# Side-chain swaps in a minibinder against a Sesamum protein

The target was a reverse transcriptase zinc-binding domain-containing protein from Sesamum.

Target sequence: MAEWSSSKGLDTSKTYEYFRPKRAKQPWQTVIWKAFIPPKYSFTLWLGLRGRLSTRDRLMFLQEDSSCSLCINTQETAKHLLFECPFSNFVWTNIRQWLGINRRMSTLLSAVKWLIKEKTRSSVQNKARLIALACTVYSLWRHRNEVIFEGKTPCPEGLVISIRITVYRILLTLFPHGLIMS

Starting minibinder: MNLTKEQIAEADYLVRGVVEFVKEYGDPDDEEYYSKIVTEFLKDYIFSKGYSDEEEEYILNLYEEIKKEI

Here is the predicted structure of the unmutated complex.
């Protein structure tokens, strides 16, 4: 325990290694290491799943105000941001419905577990759904940072459009001669 | 070291993407924090692939090299 209190703060890497000598595979590990997901989206998805997003409720030394910058009504937690917040829920709902997913998914973990379990016959659609989830997590985090640090106005409709475009670009790289979404 | 050319390319692609992300979106005042987080991420990747200690050392060294390059 004394080793965890370094001269500049807690060394989380030592804490993490101490508590994981017999690591079990997590259900989401089959998703985030898929080569078709660009690394920055895999990384932010991993941050969300590991609880490593630096949300306001977790970084009290940086900010006294922990309010969500996107909805301004509730504390910003990782669970709120992905996807209980009215803003993020609107964005994820539009993206998942665009991809034919009509089941409610208000948490990141439930979305990942469902996508692993409920595969369709279409390889394109299955990849699109996983890519879209990862892109949504990344885009919500980026937009939240732009609002907080660059003073941008929250815009959920614009973010939906941006995510759809990003998903199409990634899919066209994977399937340059034939996208079949329906 | 037993990594294939394909495994090295995959690891390189992953590491470059994460380094670029942290440089673009990471808080410069928290560079040490993000370095620790990327190391945890890469260790999870290494664990999921079942890589050996030698292969882990290669990938973590690749991270340090790419950080300097870009």
């Amino acid at each position: 325990m004394a080793e965890w209190s370094s001269s500049k703060g807690l060394d989380t890497s030592k804490t993490y290694e101490y508590f994981r000598p017999k690591r079990a595979k997590q259900p989401w590990q089959t998703v985030i290491w898929k080569a078709f997901i660009p690394p920055k989206y895999s990384f932010t998805l991993w941050l969300g799943l590991r609880g490593r997003l630096s949300t306001r409720d977790r970084l009290m030394f940086l900010q006294e105000d922990s309010s969500c910058s996107l909805c301004i009504n509730t504390q910003e937690t990782a669970k709120h941001l992905l996807f209980e917040c009215p803003f993020s829920n609107f964005v994820w709902t539009n993206i998942r419905q665009w991809l034919g997913i009509n089941r409610r998914m208000s948490t990141l973990l439930s979305a990942v577990k469902w996508l692993i379990k409920e595969k369709t016959r279409s390889s394109v659609q299955n990849k699109a759904r996983l890519i879209a989830l990862a892109c949504t997590v990344y885009s919500l985090w980026r937009h939240r940072n732009e609002v907080i640090f660059e003073g941008k106005t929250p815009c959920p409709e614009g973010l939906v459009i941006s995510i759809r475009i990003t998903v199409y670009r990634i899919l066209l790289t994977l399937f340059p001669h034939g996208l079949i979404m329906s | 070291m037993n990594l294939t050319k394909e495994q090295i390319a995959e690891a390189d692609y992953l590491v470059r993407g994460v380094v670029e992300f942290v440089k673009e979106y990471g808080d410069p005042d928290d560079e040490e924090y993000y370095s620790k987080i990327v190391t945890e991420f890469l260790k999870d990747y290494i664990f999921s692939k079942g890589y050996s200690d030698e292969e882990e050392e290669y990938i973590l060294n690749l991270y340090e090299e790419i950080k300097k390059e870009i």

All structures and binding effects described here were predicted by computation, and none was measured.

## 1. Binder position 40

Valine in place of Glu40, in the second helix, sharply reduced predicted binding. Both side chains lay against the target's Trp46, but only glutamate formed a salt bridge with its Arg52. Nonpolar contact apparently could not replace that charge pair.

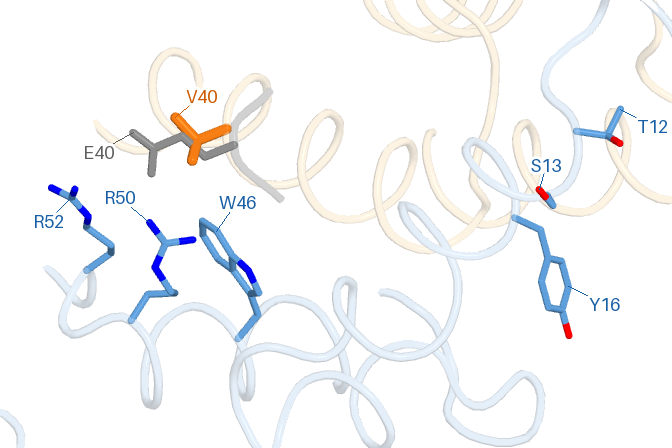
Valine (orange) in place of Glu40 (gray), with target residues including Trp46 and Arg52 in blue. Dashes in these pictures mark polar contacts in a single prediction; a bond that most other predictions lack is treated as absent in the text.

## 2. Binder position 44

Arginine in place of Asp44 was predicted to be severely damaging, and the variant could not be placed reliably. The aspartate had hydrogen-bonded to the target's Trp46 and paired with its Arg50, which would probably repel another arginine.

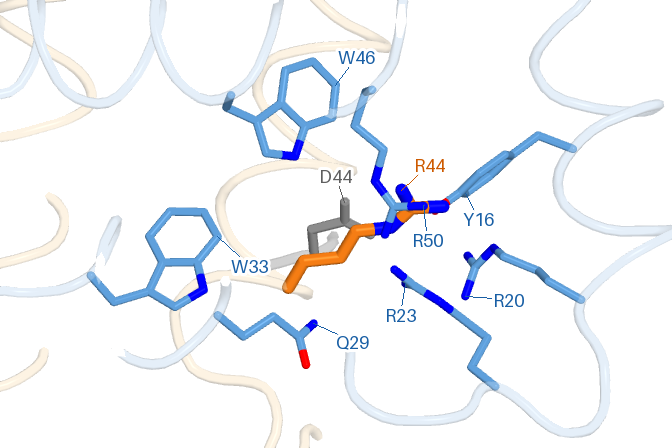
Arginine in place of Asp44, overlaid on the parent pose near target Trp46 and Arg50.

## 3. Binder position 14

With alanine in place of Leu14, in the first helix, predicted affinity decreased greatly. Leucine had rested against the target's Trp33 and Pro39, whereas alanine only grazed the proline, probably leaving this nonpolar patch underfilled. Binder Ser48 also lost its hydrogen bond to Trp33.

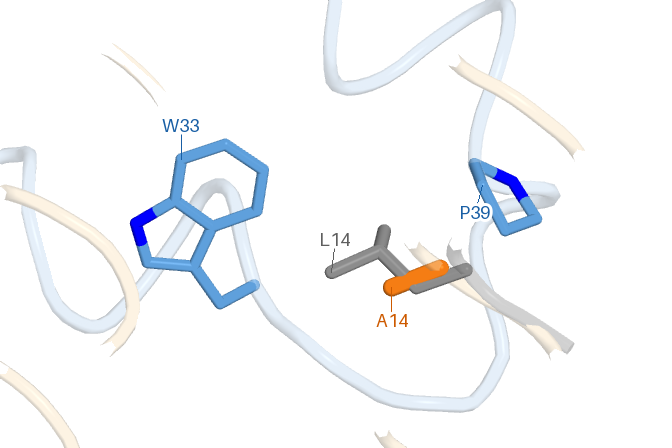
Alanine in place of Leu14, beside target Trp33 and Pro39.

## 4. Binder position 41

Leucine in place of Phe41 greatly reduced predicted binding and left the pose uncertain. The phenylalanine had nestled among the target's Trp33, Phe43 and Trp46. Leucine is also hydrophobic, so the ring's size and flat shape probably mattered.

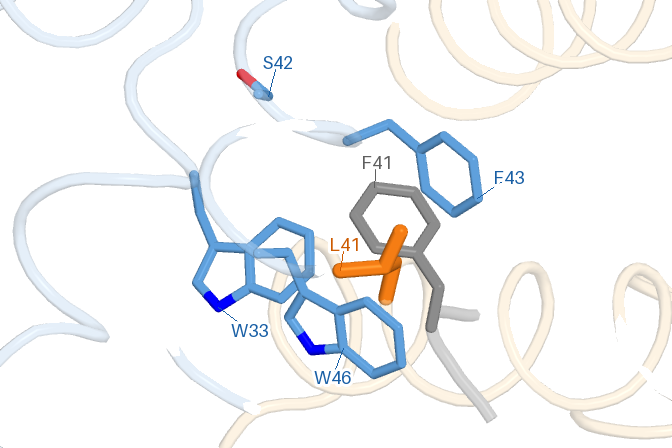
Leucine in place of Phe41, overlaid on the parent pose among target Trp33, Phe43 and Trp46.

## 5. Binder position 44

Leucine in place of Asp44 was predicted to be highly damaging, with no dependable pose. Leucine can neither accept a hydrogen bond from the target's Trp46 nor pair with its Arg50, suggesting that the earlier arginine had cost more than repulsion alone.

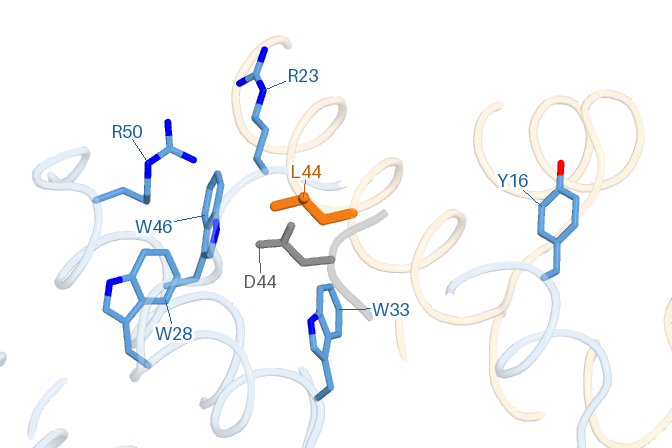
Leucine in place of Asp44, near target Trp46 and Arg50.

## 6. Binder position 47

Glutamate in place of Phe47 improved predicted binding, and this variant became the parent sequence. The ring had leaned on the target's Arg23, while glutamate found no lasting partner. The contacts did not explain the gain, though negative charge may suit this arginine-rich surface.

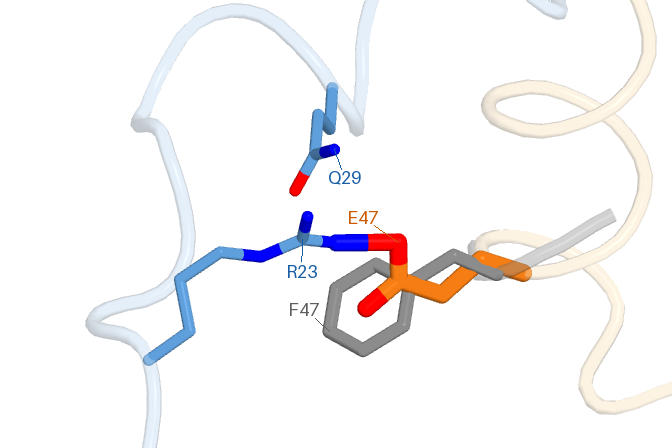
Glutamate in place of Phe47, near target Arg23 and Gln29.

## 7. Binder positions 14 and 25

Glutamate in place of Leu14, together with lysine in place of Tyr25, sharply decreased predicted affinity. Leucine's contact with the target's Pro39 and tyrosine's hydrogen bond to its Arg142 disappeared. The pose shifted, and neither new residue engaged the target steadily. Either swap could have been responsible.

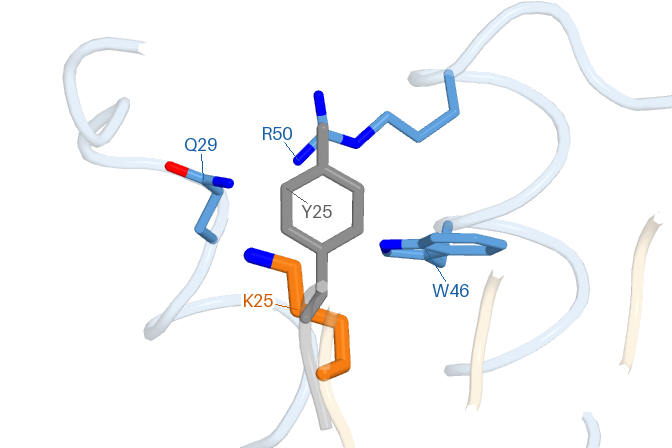
Lysine in place of Tyr25, with the old binder overlaid on the new pose and target Gln29, Trp46 and Arg50 drawn.

## 8. Binder position 27

Asparagine in place of Asp27 was predicted to be tolerated, with binding essentially unchanged. Neither residue at this loop position made steady contact with the target, and the parent sequence was retained.

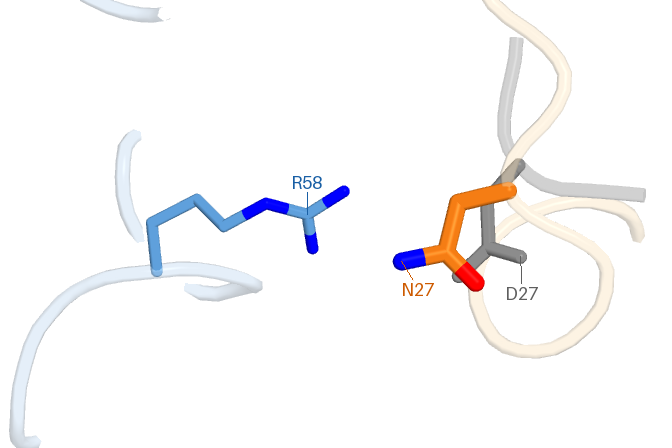
Asparagine in place of Asp27, shown with target Arg58.

## 9. Binder position 14

Predicted binding was greatly reduced by glutamine in place of Leu14. Leucine had met the target's Pro39 in the parent sequence, whereas glutamine lay against its Trp33. Taken with the alanine result, this suggested a need for both bulk and nonpolar character.

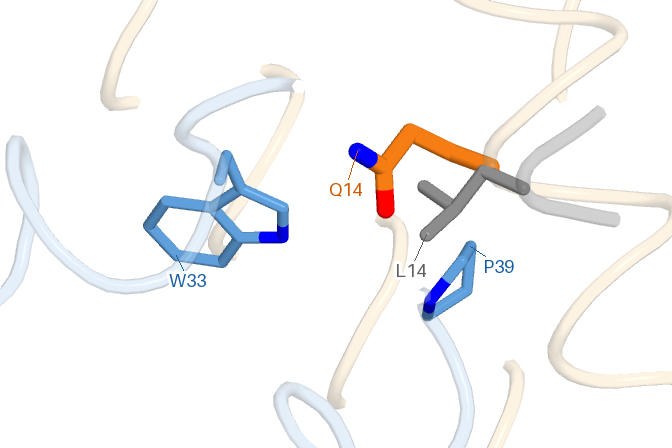
Glutamine in place of Leu14, beside target Trp33 and Pro39.

## 10. Binder position 41

Glutamate in place of Phe41 caused a steep decrease in predicted affinity, and no reliable pose emerged. Like leucine, it lacked a ring to fit among the target's Trp33, Phe43 and Trp46, and burying its charge there would probably add a further cost.

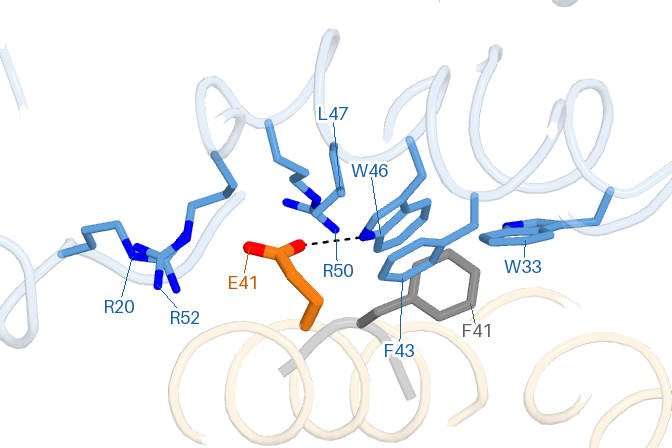
Glutamate in place of Phe41, with target residues including Trp33, Phe43 and Trp46.

## 11. Binder position 49

Tyrosine in place of Lys49 was predicted to be severely damaging, leaving the binder's placement uncertain. The lysine had only brushed the target's Trp33, so its contacts did not account for so large an effect.

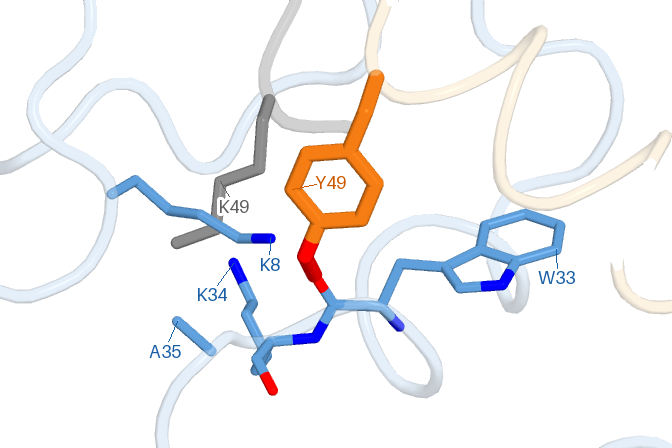
Tyrosine in place of Lys49, near target Trp33, Lys34 and Ala35.

## 12. Binder positions 21 and 40

Tyrosine in place of Phe21, combined with threonine in place of Glu40, reduced predicted binding. In a shifted pose, tyrosine kept the ring's contacts with the target's Lys40, Phe43 and Tyr138, reached its Trp4 and hydrogen-bonded to its Thr44. Threonine, like valine earlier, touched target Trp46 but lost the salt bridge to Arg52. That was a plausible cause, although neither swap was tried alone.

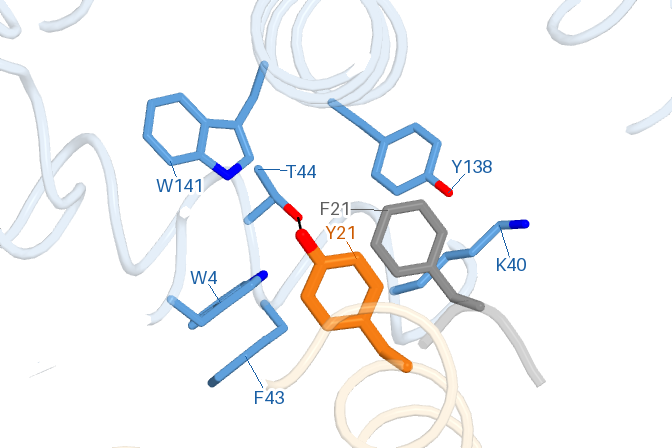
Tyrosine in place of Phe21, with target residues including Phe43, Thr44 and Tyr138.

## 13. Binder position 40

With arginine in place of Glu40, predicted affinity decreased sharply and the pose became unreliable. The swap exchanged the acidic partner of the target's Arg52 for a like charge, reinforcing the inference that this position needed an acid.

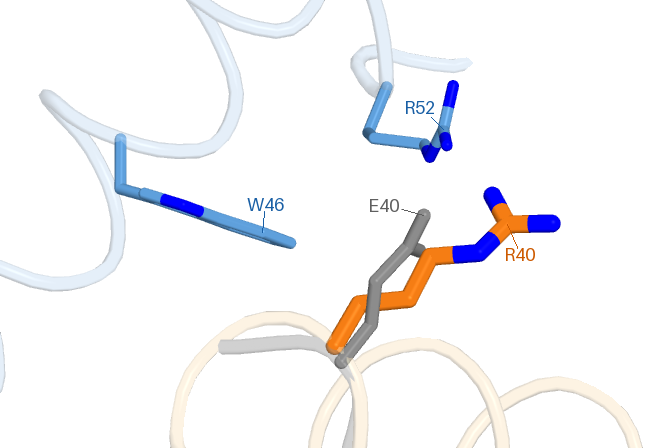
Arginine in place of Glu40, overlaid on the parent pose beside target Trp46 and Arg52.

## 14. Binder position 48

Alanine in place of Ser48 was predicted to be advantageous and joined Glu47 in the parent sequence. Serine had touched and hydrogen-bonded to the target's Trp33, and alanine kept only the packing. A small nonpolar group may have suited the indole ring better, and alanine also tends to stabilize helices.

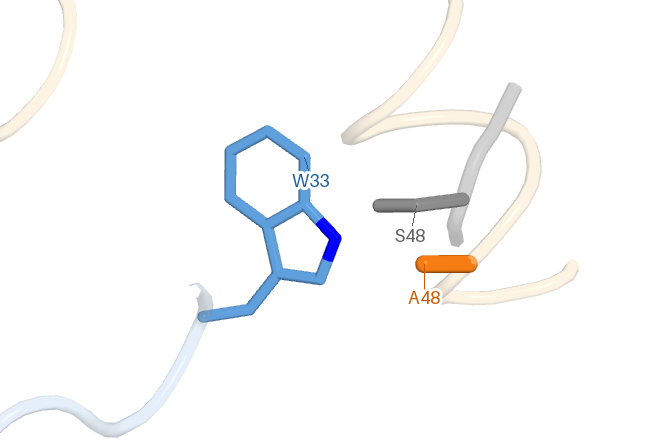
Alanine in place of Ser48, against target Trp33.

## 15. Binder position 17

Phenylalanine in place of Gly17 greatly reduced predicted binding. Glycine had skimmed the target's Pro39, while the ring pressed against its Lys40 and Phe43. The pose shifted, and despite new contacts elsewhere, binder Phe21 lost target Lys40 and Tyr138, and binder Tyr25 lost its packing against Arg142. The added bulk probably kept the first helix from seating as before.

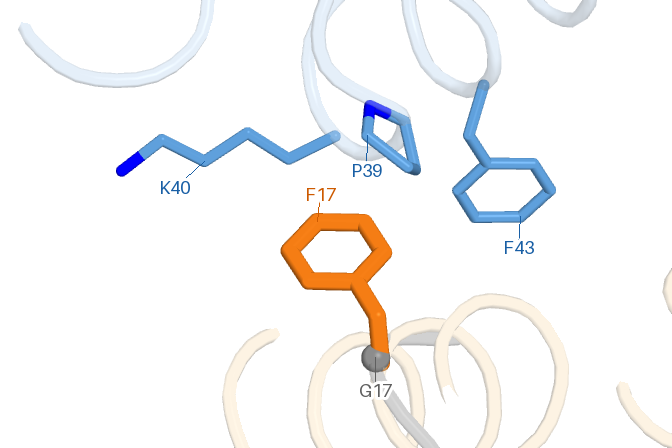
Phenylalanine in place of Gly17, with the old binder overlaid on the new pose near target Pro39, Lys40 and Phe43.

## 16. Binder positions 25 and 27

Asparagine in place of both Tyr25 and Asp27 increased predicted affinity, and both swaps entered the parent sequence. Tyrosine had hydrogen-bonded to the target's Tyr138 and Arg142, whereas Asn25 lay against its Trp141 and hydrogen-bonded to its Asn145. Binder Glu20 gained a salt bridge to target Lys40, while binder Ile37 and Val38 left target Phe43. Asn27 made no steady contact and had been neutral alone in an earlier parent sequence, so Asn25 was the likelier source of the gain.

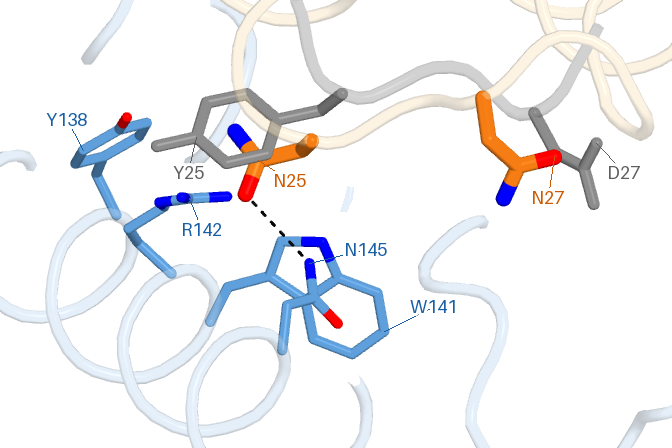
Asparagine in place of Tyr25 and Asp27, with target Tyr138, Trp141, Arg142 and Asn145.

## 17. Binder position 20

Predicted binding was reduced by isoleucine in place of Glu20. The salt bridge to the target's Lys40 vanished, isoleucine found no steady partner, and the pose shifted. The charge pair had probably helped position the first helix.

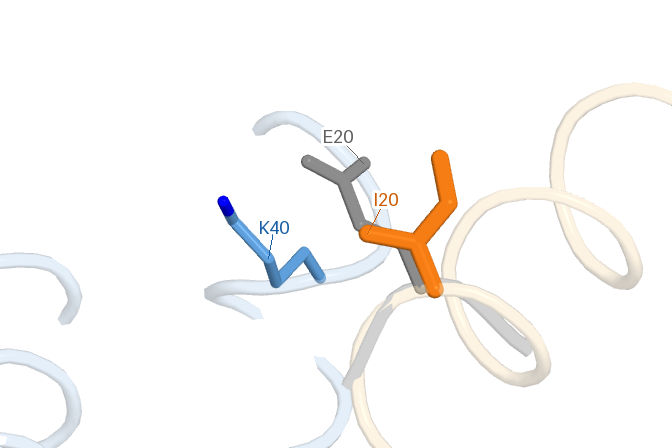
Isoleucine in place of Glu20, with the old binder overlaid on the new pose beside target Lys40.

## 18. Binder position 24

Tyrosine in place of Glu24 was predicted to be damaging. Glu24 had formed a salt bridge with the target's Lys40, a hydrogen bond with its Tyr138 and a backbone hydrogen bond with its Arg142. Tyrosine merely grazed Arg142, and binder Asn25 lost its bond to target Asn145, suggesting that the glutamate had supported a wider polar network.

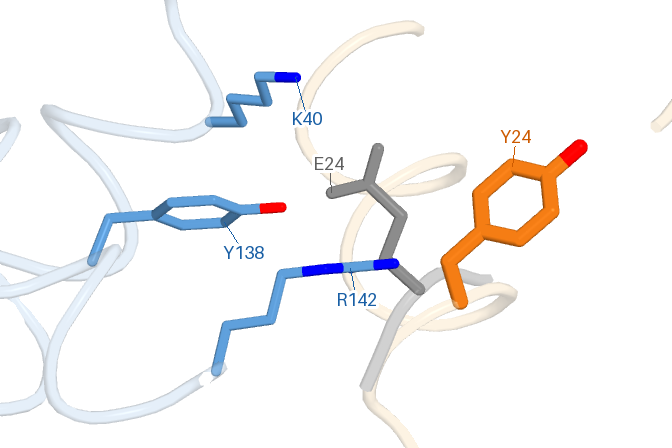
Tyrosine in place of Glu24, near target Lys40, Tyr138 and Arg142.

## What the target wants from a binder

The best design came from trial 16 and carried Asn25, Asn27, Glu47 and Ala48. Its interface was modelled with confidence, and its predicted binding was greatly improved over the start.

Final minibinder: MNLTKEQIAEADYLVRGVVEFVKENGNPDDEEYYSKIVTEFLKDYIEAKGYSDEEEEYILNLYEEIKKEI

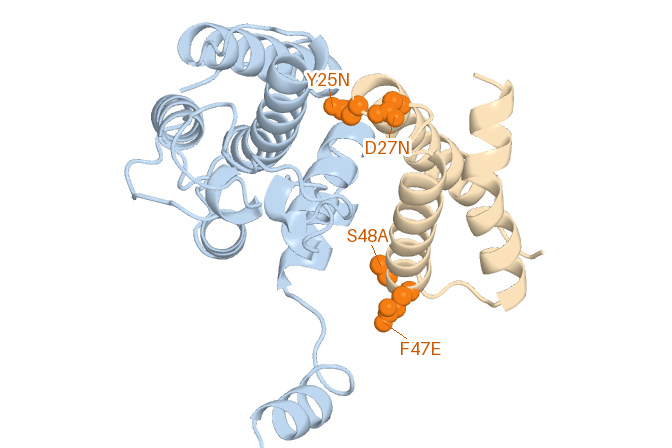
The final complex, with the target pale blue, the binder pale orange and the side chains changed from the start as orange spheres.

The predictions favored a hydrophobic center bordered by acids. At the center, binder Phe41 supplied an aromatic ring for the target's Trp33, Phe43 and Trp46, and binder Leu14 supplied nonpolar bulk for its Trp33 and Pro39. Binder Phe21, never varied alone, covered the surface from target Phe43 to Trp141. At the border, binder Glu40 paired with target Arg52, Asp44 with Arg50, and both Glu20 and Glu24 with Lys40.

Small residues were favored at binder positions 17 and 48, as were glutamate at 47 and probably asparagine at 25. The predictions argued against neutralizing or reversing the paired acids, shrinking the central side chains or making them polar, and placing aromatic rings at binder positions 17 or 49.